The target was the bacterial ATP-dependent DNA helicase RecQ.

Target sequence: MNSIVFIDIEVEPISNRILDIGSIKDNGSSFHSNSISGFIGFLRDTKFICGHNILNHDLKYIQKNLVDAGISQPNIIDTLFLSPLLFPTKPYHHLLKDDKLQTEELNNPLNDSIKAKDLFFDEIAAFNQTDDSLKQIFYLLLDDKKEFQSFFDYTSYKSNDSKLEMIIQNTFYSEICSQ

Starting nanobody, numbered sequentially along its chain: EVQLQASGGGLVQAGGSLRLSCAASGRTSRIRSMAWFRQAPGKEREFVTAIYLYYDLASYTDSVKGRFTISRDNAKNTVYLEMNSLKPEDTAVYYCATFTKGVTYLEELLGGAAYWGQGTQVTVSS

In silico complex, binder last:
């Protein structure tokens, strides 16, 4: 039901040719090849596609191939947008500053897809630990944004019909009222 | 949920042009794509064209490529279908549809994940 695949695509910087595709499913199955047709076959029966910065990078290189293969309306989750929302006290520890990793690792998109998988499940855990009134605020503000819709679909989180202003007041009463 | 209002159909001579529109209202914030389908008498409904939210492109069935153009306005709640060089075989009821749930394949769309508008008749005379 909530099957998810994590992807990363390496492209040649000038030509934008796809050099390599790395992906891993939540069940542990992996794909690592430059074959676009093989990648499309690997996506079979997945409901969610996830990557780091996928909306602003990876998707543009594969979107025509996806549509031509009949994958017309995928659920896309982007770990880059979720991280500042869910890790406000440690905004950099998941994306980071692994300059050694970047300089020592070859451009290996399978490894990067595994990093996106690990980050995504850390984001799920952080969301589940988030106070319910704050979850309601996130949902009411972000469920209509393409960057966040599929994450809420994945978690099956839905907010009750409550006035956003009232939820904010109740959540932050001491900070608001002392003003 | 989502309500769709299609308009712009009519009678036109072969080689002519028509512009259809489909306005969406209601809970439009979760629209993922907007599409046109058509159904000729005695035939099954067939896909014509779509615009996809997550992609920077539109897709077209082969028989309309180069003749039909789908577009949407800045509000992203209305799509247009510009139909040029119309042929008698384009005669059909044209339906707009919108999809608010993620599905992987087109055949899953027809399984009830869509909101449909009332059709608008397009008739192309020879």
């Amino acid at each position: 039901m909530n099957s998810i695949v994590f992807i990363d695509i390496e492209v040649e910087p000038i030509s934008n040719r796809i050099l390599d595709i790395g992906s891993i499913k939540d069940n542990g199955s992996s794909f690592h090849s430059n074959s676009i047709s093989g990648f499309i076959g690997f996506l079979r029966d997945t409901k969610f596609i996830c990557g780091h910065n996928i909306l602003n990078h990876d998707l543009k290189y594969i979107q025509k191939n996806l549509v031509d293969a009949g994958i017309s309306q995928p659920n896309i989750i982007d770990t880059l947008f979720l991280s500042p929302l869910l890790f406000p006290t440690k905004p950099y520890h998941h994306l980071l500053k692994d300059d050694k990793l970047q300089t020592e690792e070859l451009n290996n998109p399978l490894n990067d897809s595994i990093k996106a998988k690990d980050l995504f499940f850390d984001e799920i855990a952080a969301f589940n630990q988030t106070d319910d009134s704050l979850k309601q605020i996130f949902y009411l503000l972000l469920d209509d944004k393409k960057e966040f819709q599929s994450f809420f679909d994945y978690t099956s989180y839905k907010s009750n019909d409550s006035k956003l202003e009232m939820i904010i007041q109740n959540t932050f009463y001491s900070e608001i009222c002392s003003q | 949920e989502v309500q769709l209002q299609a308009s712009g159909g009519g009678l036109v001579q072969a080689g002519g042009s028509l512009r259809l529109s489909c306005a969406a209202s209601g809970r439009t914030s979760r629209i993922r794509s907007m599409a046109w389908f058509r159904q000729a008498p005695g035939k099954e409904r067939e896909f014509v064209t779509a615009i996809y939210l997550y992609y920077d492109l539109a897709s077209y069935t082969d028989s309309v490529k180069g003749r039909f153009t789908i577009s949407r306005d800045n509000a992203k709640n209305t799509v247009y279908l510009e139909m040029n060089s119309l042929k008698p075989e384009d005669t059909a009821v044209y339906y707009c549809a919108t999809f608010t749930k993620g599905v992987t394949y087109l055949e899953e769309l027809l399984g009830g994940a869509a909101y449909w508008g009332q059709g608008t008749q397009v008739t192309v005379s020879s």

All structures and outcomes here were computed predictions, with no experimental support.

## Trial 1: Position 106

The change L106->A shortened a CDR3 residue whose backbone hydrogen-bonded to that of target G70. It was computed to be unfavorable, so the starting design remained the incumbent. No reliable pose emerged, and since alanine can make the same backbone bond, that contact did not explain the loss.

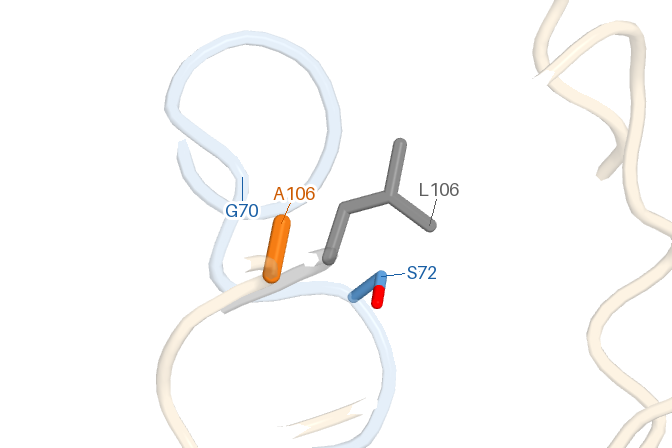
L106->A, with the old side chain in gray, the new one in orange, and target G70 and S72 in blue. Dashes in these pictures mark polar contacts in a single prediction; the text follows the consensus of the predictions, so the two can differ.

## Trial 2: Position 54

In CDR2, Y54->S replaced a tyrosine that lay against target L55, I76 and K146 and hydrogen-bonded to S150 and the K146 backbone. The computed effect was unfavorable. The variant could not be placed confidently, but small, polar serine probably could not cover the hydrophobic patch that the ring occupied in the starting pose.

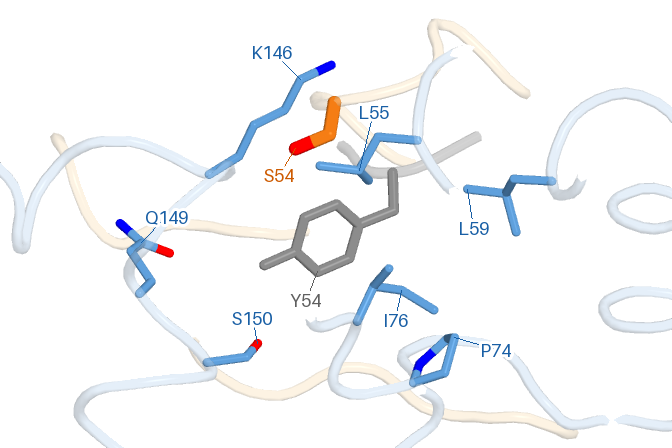
Y54->S laid onto the incumbent's pose, near target L55, I76, K146 and S150.

## Trial 3: Positions 54 and 55

Y54->S/Y55->T also removed the neighboring ring, which contacted target L59, Q63, L66, V67, S72 and P74 and hydrogen-bonded to the I71 backbone. The pair was computed to be strongly unfavorable. Although the pose was uncertain, the larger penalty than for Y54->S alone suggested that the broad packing of binder Y55 mattered.

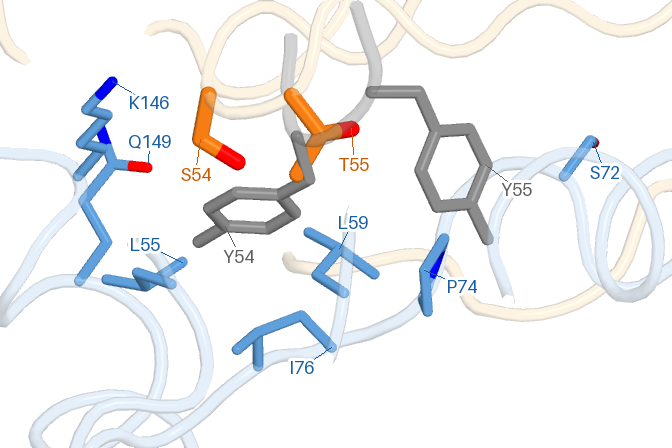
Y54->S/Y55->T beside target L55, L59, P74 and I76.

## Trial 4: Positions 53 and 103

L53->F/V103->I enlarged a CDR2 leucine resting on target K146 and a CDR3 valine paired backbone to backbone with target Q73. The prediction was unfavorable. Crowding was conceivable, but without a dependable structure or separate variants, neither change could be blamed.

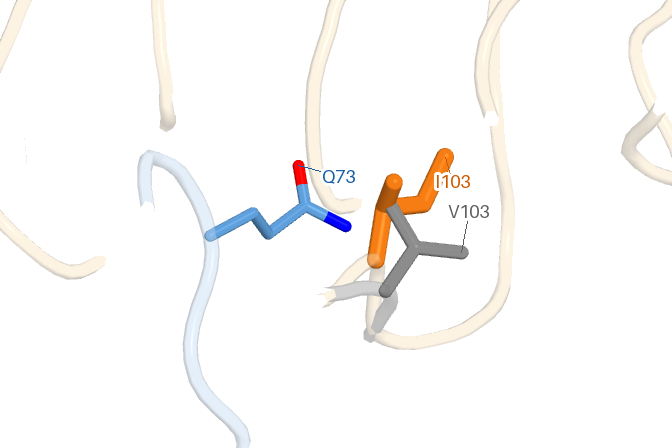
V103->I beside target Q73.

## Trial 5: Position 57

L57->V trimmed a CDR2 side chain that leaned on target Q63 and K64. This was computed to be strongly unfavorable and gave no trustworthy pose. Valine is shorter and branches nearer the backbone, so it may have lacked the reach to pack well on that helix.

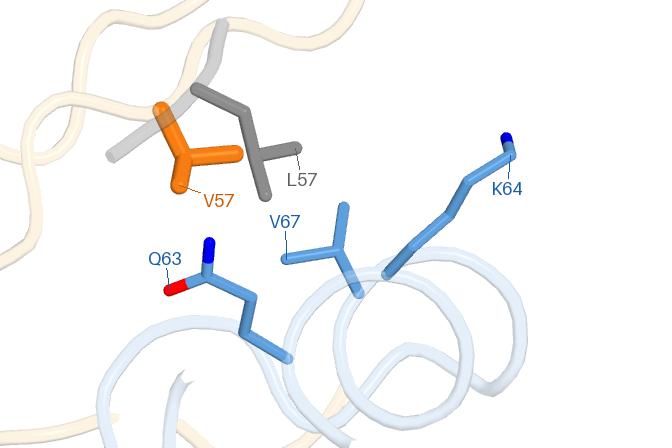
L57->V laid onto the incumbent's pose, near target Q63, K64 and V67.

## Trial 6: Positions 30 and 106

R30->K/L106->T altered two loops. In CDR1, R30 had formed salt bridges with target D143 and D153, hydrogen-bonded to the D143 backbone and touched Q149, while binder L106 had made its backbone bond to target G70. Computed to be favorable, the pair became the incumbent.

K30 kept only the salt bridge to target D143. T106 retained the backbone bond and added hydrogen bonds to target S72 and the G70 backbone. The pose also shifted: binder R32 gained target Q149, and binder Y52 moved from target V67 and S72 to Q73. The threonine hydroxyl plausibly suited this loop's polar groups, though neither change was tested alone.

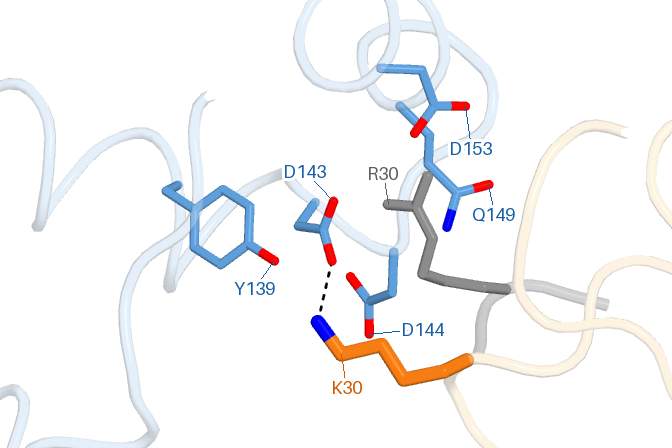
R30->K among target D143, D144, Q149 and D153.

## Trial 7: Positions 50 and 104

A50->L/T104->L introduced two leucines. A50 had only grazed target Q73, whereas T104 hydrogen-bonded to target N75 and the backbones of K47, S72 and Q73. The computed result was strongly unfavorable, with no reliable pose. Losing the hydroxyl, adding bulk at position 50, or both could have been responsible.

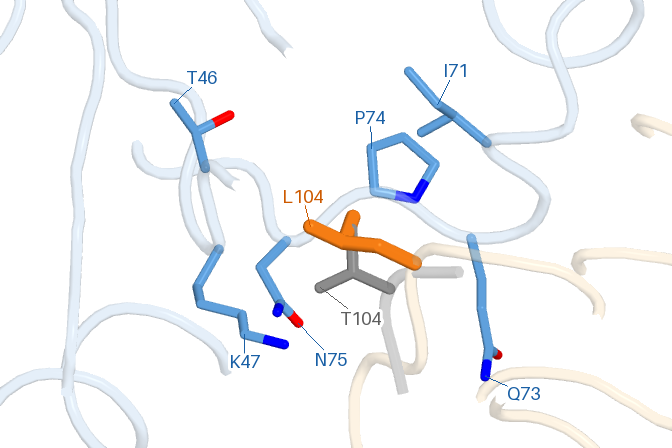
T104->L near target K47, I71, Q73 and N75.

## Trial 8: Position 29

S29->K lengthened a CDR1 residue that just brushed target D144. It was computed to be neutral and was not carried forward. The lysine lay against D144 without forming a salt bridge, perhaps too peripheral a contact to matter.

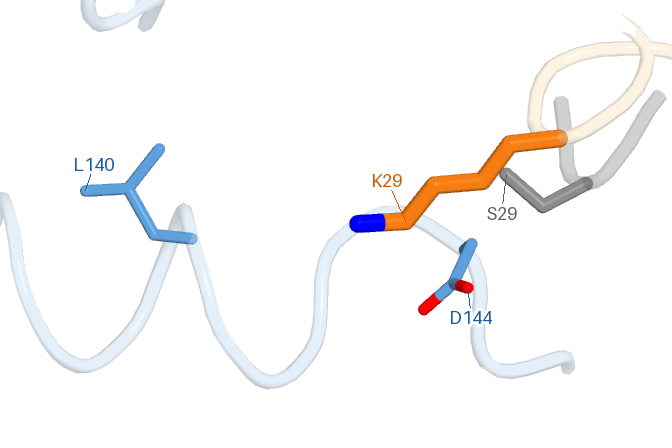
S29->K beside target L140 and D144.

## Trial 9: Position 54

Y54->P removed a ring that, in the shifted pose, rested on target K146 and Q149 and hydrogen-bonded to Q149. The change was computed to be favorable and joined the incumbent.

Proline made only glancing contact with those residues. Binder R32 lost its hydrogen bond to target Q149, while binder K101 no longer sat near the like charge of target K158. Reduced repulsion or a stiffer CDR2 may have helped. Unlike in trial 2, the tyrosine had already left the hydrophobic patch, which probably made it easier to spare.

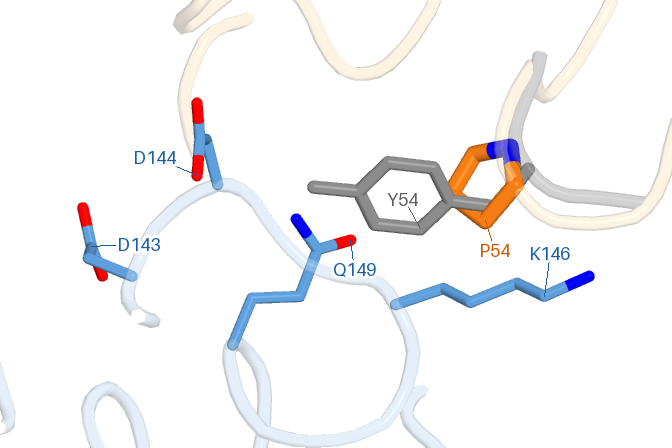
Y54->P near target K146 and Q149.

## Trial 10: Positions 33 and 105

S33->K/Y105->L removed two hydroxyls. S33 had hydrogen-bonded to target Q73, and Y105 had covered target I71 while bonding to the D45 and T46 backbones. The calculation was strongly unfavorable and left the pose unresolved. Leucine cannot make the tyrosine's side-chain bonds, and lysine may have been too long, but their effects were not separated.

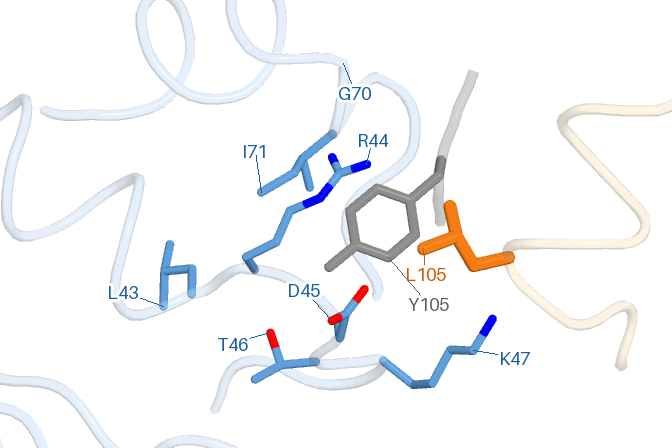
Y105->L laid onto the incumbent's pose, near target D45, T46 and I71.

## Trial 11: Positions 55 and 104

Y55->V/T104->I replaced the ring that now sat on target L55, L59, I76 and K146, along with the threonine bonded to target K47, S72, Q73 and N75. Together they were computed to be strongly unfavorable.

V55 reached only target L59. I104 kept the backbone pairing and touched target K47 and I71, but lost the hydrogen bonds to K47 and N75. The new packing apparently could not offset the missing ring, the missing hydroxyl, or both.

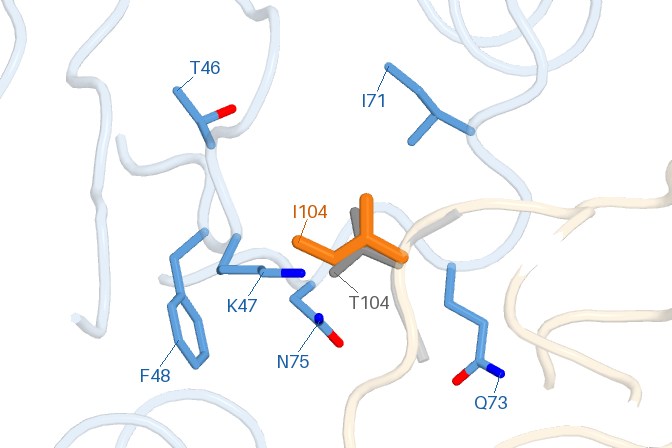
T104->I among target K47, I71, Q73 and N75.

## Trial 12: Positions 54 and 57

P54->D/L57->V changed the proline skimming target K146 and Q149 and the leucine lying on target Q63, V67 and P74. The computed outcome was strongly unfavorable. D54 contacted target K146 without a salt bridge, while binder V57 and Y52 both lost target P74. Given trial 5, the valine may have been enough to cause the decline.

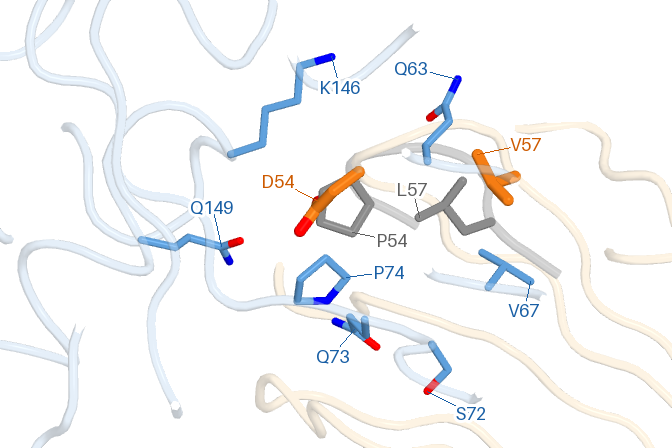
P54->D/L57->V near target Q63, V67, P74 and K146.

## Trial 13: Position 102

G102->A added a methyl group where CDR3 lightly touched target N75 and D153. It was computed to be strongly unfavorable. With no confident structure, contacts offered no explanation, though the loop in this sequence context may have needed glycine's flexibility.

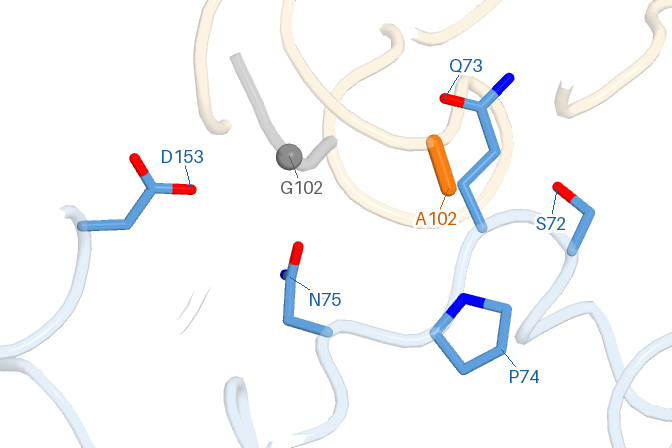
G102->A laid onto the incumbent's pose, near target N75 and D153.

## Trial 14: Positions 32 and 33

R32->H/S33->H replaced an arginine that formed salt bridges with target D143 and D153 and lay against Q149, plus the serine bonded to target Q73. The prediction was strongly unfavorable, and the pose uncertain. Histidine, shorter than arginine and mostly uncharged, probably served the acidic patch poorly, although position 33 may also have contributed.

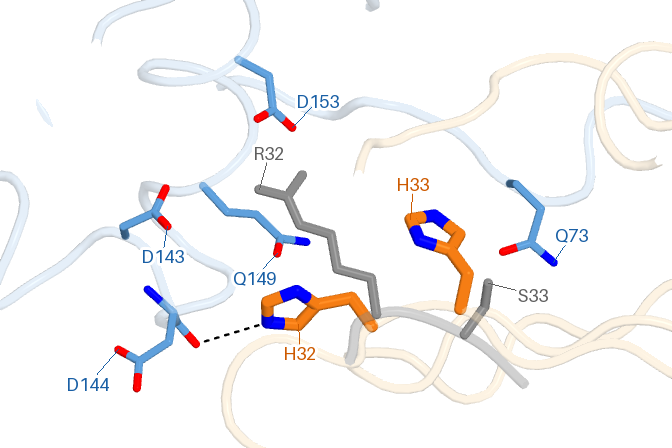
R32->H/S33->H near target Q73, D143, Q149 and D153.

## Trial 15: Position 103

V103->L extended a residue by then in marginal contact with target Q73 and N75. This was computed to be favorable and was kept. L103 settled against target Q73, which binder L109 released, and its backbone hydrogen-bonded to target N75. Leucine's reach and later branching may have seated the loop better; the isoleucine in trial 4 shared valine's early branch.

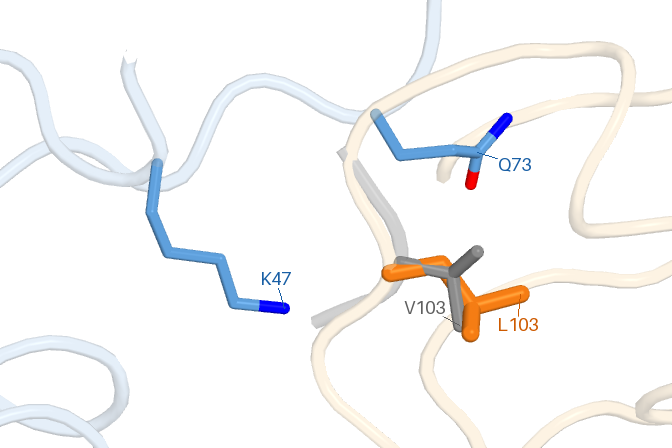
V103->L beside target K47 and Q73.

## Trial 16: Positions 59 and 105

S59->Y/Y105->S enlarged a CDR2 serine that scarcely met target V67 and S72, and removed the tyrosine contacting target D45, T46 and I71. The pair was computed to be strongly unfavorable and could not be placed reliably. As in trial 10, losing Y105 was a possible cause, confounded by added bulk elsewhere.

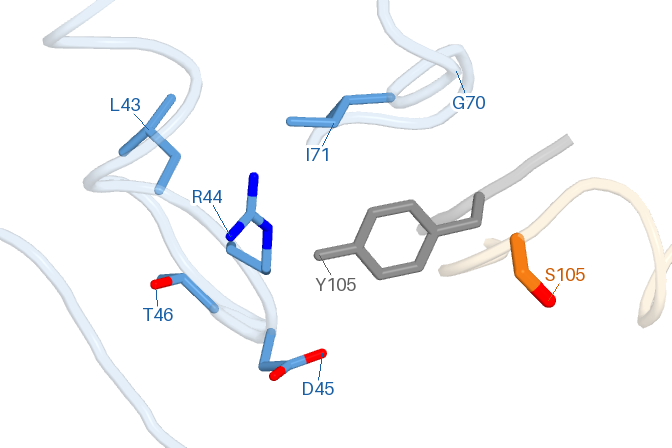
Y105->S laid onto the incumbent's pose, near target D45, T46 and I71.

## Trial 17: Positions 99 and 102

F99->I/G102->A changed a phenylalanine with no persistent target contact and a glycine whose backbone now hydrogen-bonded to target K47. The computed effect was favorable, making this the incumbent.

A102 kept that bond and packed against target D153, while I99 made no steady contact. Binder L109 took back target Q73 from L103, and binder Y105 lost its two hydrogen bonds. Since alanine was unfavorable in trial 13, I99, L103 or both may have reshaped CDR3 to accommodate it.

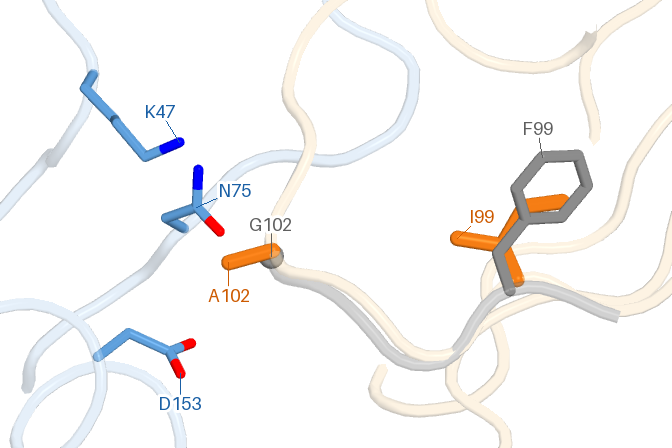
F99->I/G102->A with target K47, N75 and D153.

## Trial 18: Positions 102 and 105

A102->P/Y105->Q replaced the alanine contacting target K47 and D153 and the tyrosine resting on target I71. The pair was computed to be neutral, so the incumbent stayed. P102 kept alanine's contacts and added packing on target K47, the binder's L103 backbone bonded to target Q73, and Q105 only skimmed target A69 through S72. Gains and losses may have cancelled.

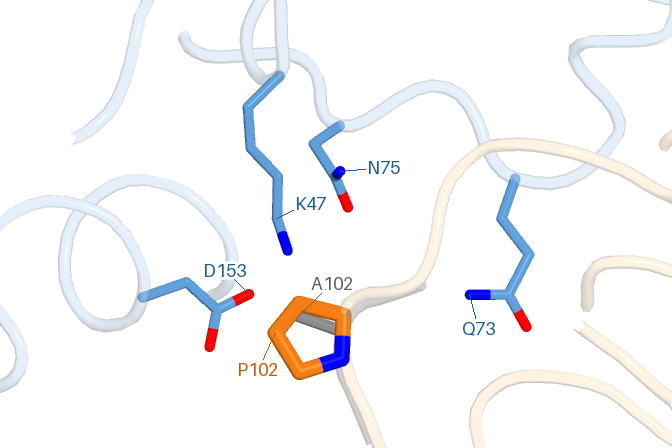
A102->P near target K47, Q73, N75 and D153.

## The overall best design

The trial 17 design, carrying R30->K/Y54->P/F99->I/G102->A/V103->L/L106->T, was computed to be far more favorable than the start.

Its sequence: EVQLQASGGGLVQAGGSLRLSCAASGRTSKIRSMAWFRQAPGKEREFVTAIYLPYDLASYTDSVKGRFTISRDNAKNTVYLEMNSLKPEDTAVYYCATITKALTYTEELLGGAAYWGQGTQVTVSS

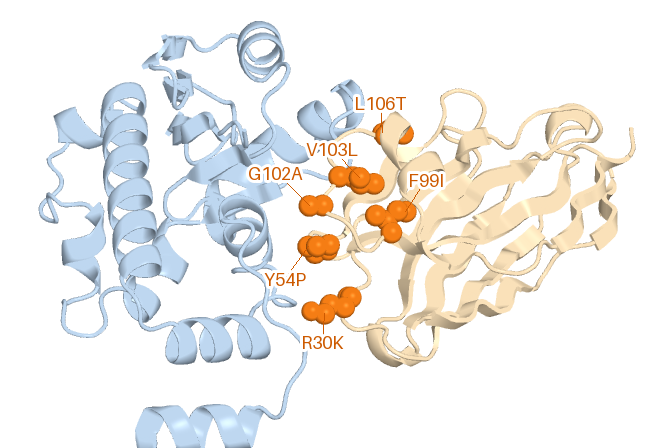
The whole final complex, with the target in pale blue, the binder in pale orange, and side chains that differ from the start as orange spheres.

## What the predictions favored

In CDR1, the predictions favored positive side chains at binder positions 30 and 32, facing target D143 and D153, and a small hydrogen-bonding residue at 33 for target Q73. In CDR2, they favored aromatic Y55 on target L55, L59, P74 and I76, Y52 on target Q73 and P74, and leucine's reach at 57 toward target Q63 and V67. Proline suited position 54 in the shifted pose.

In CDR3, they favored backbone pairing with target G70, S72 and Q73 through threonines at 104 and 106, which also hydrogen-bonded to target N75 and S72. Leucine suited 103, and alanine at 102 was favored only alongside I99 and L103.

The predictions argued against shortening binder L57 and, less certainly because the changes came in pairs, against shrinking Y55, removing the charge of R32, making 104 hydrophobic, or adding bulk at 33, 50 or 59.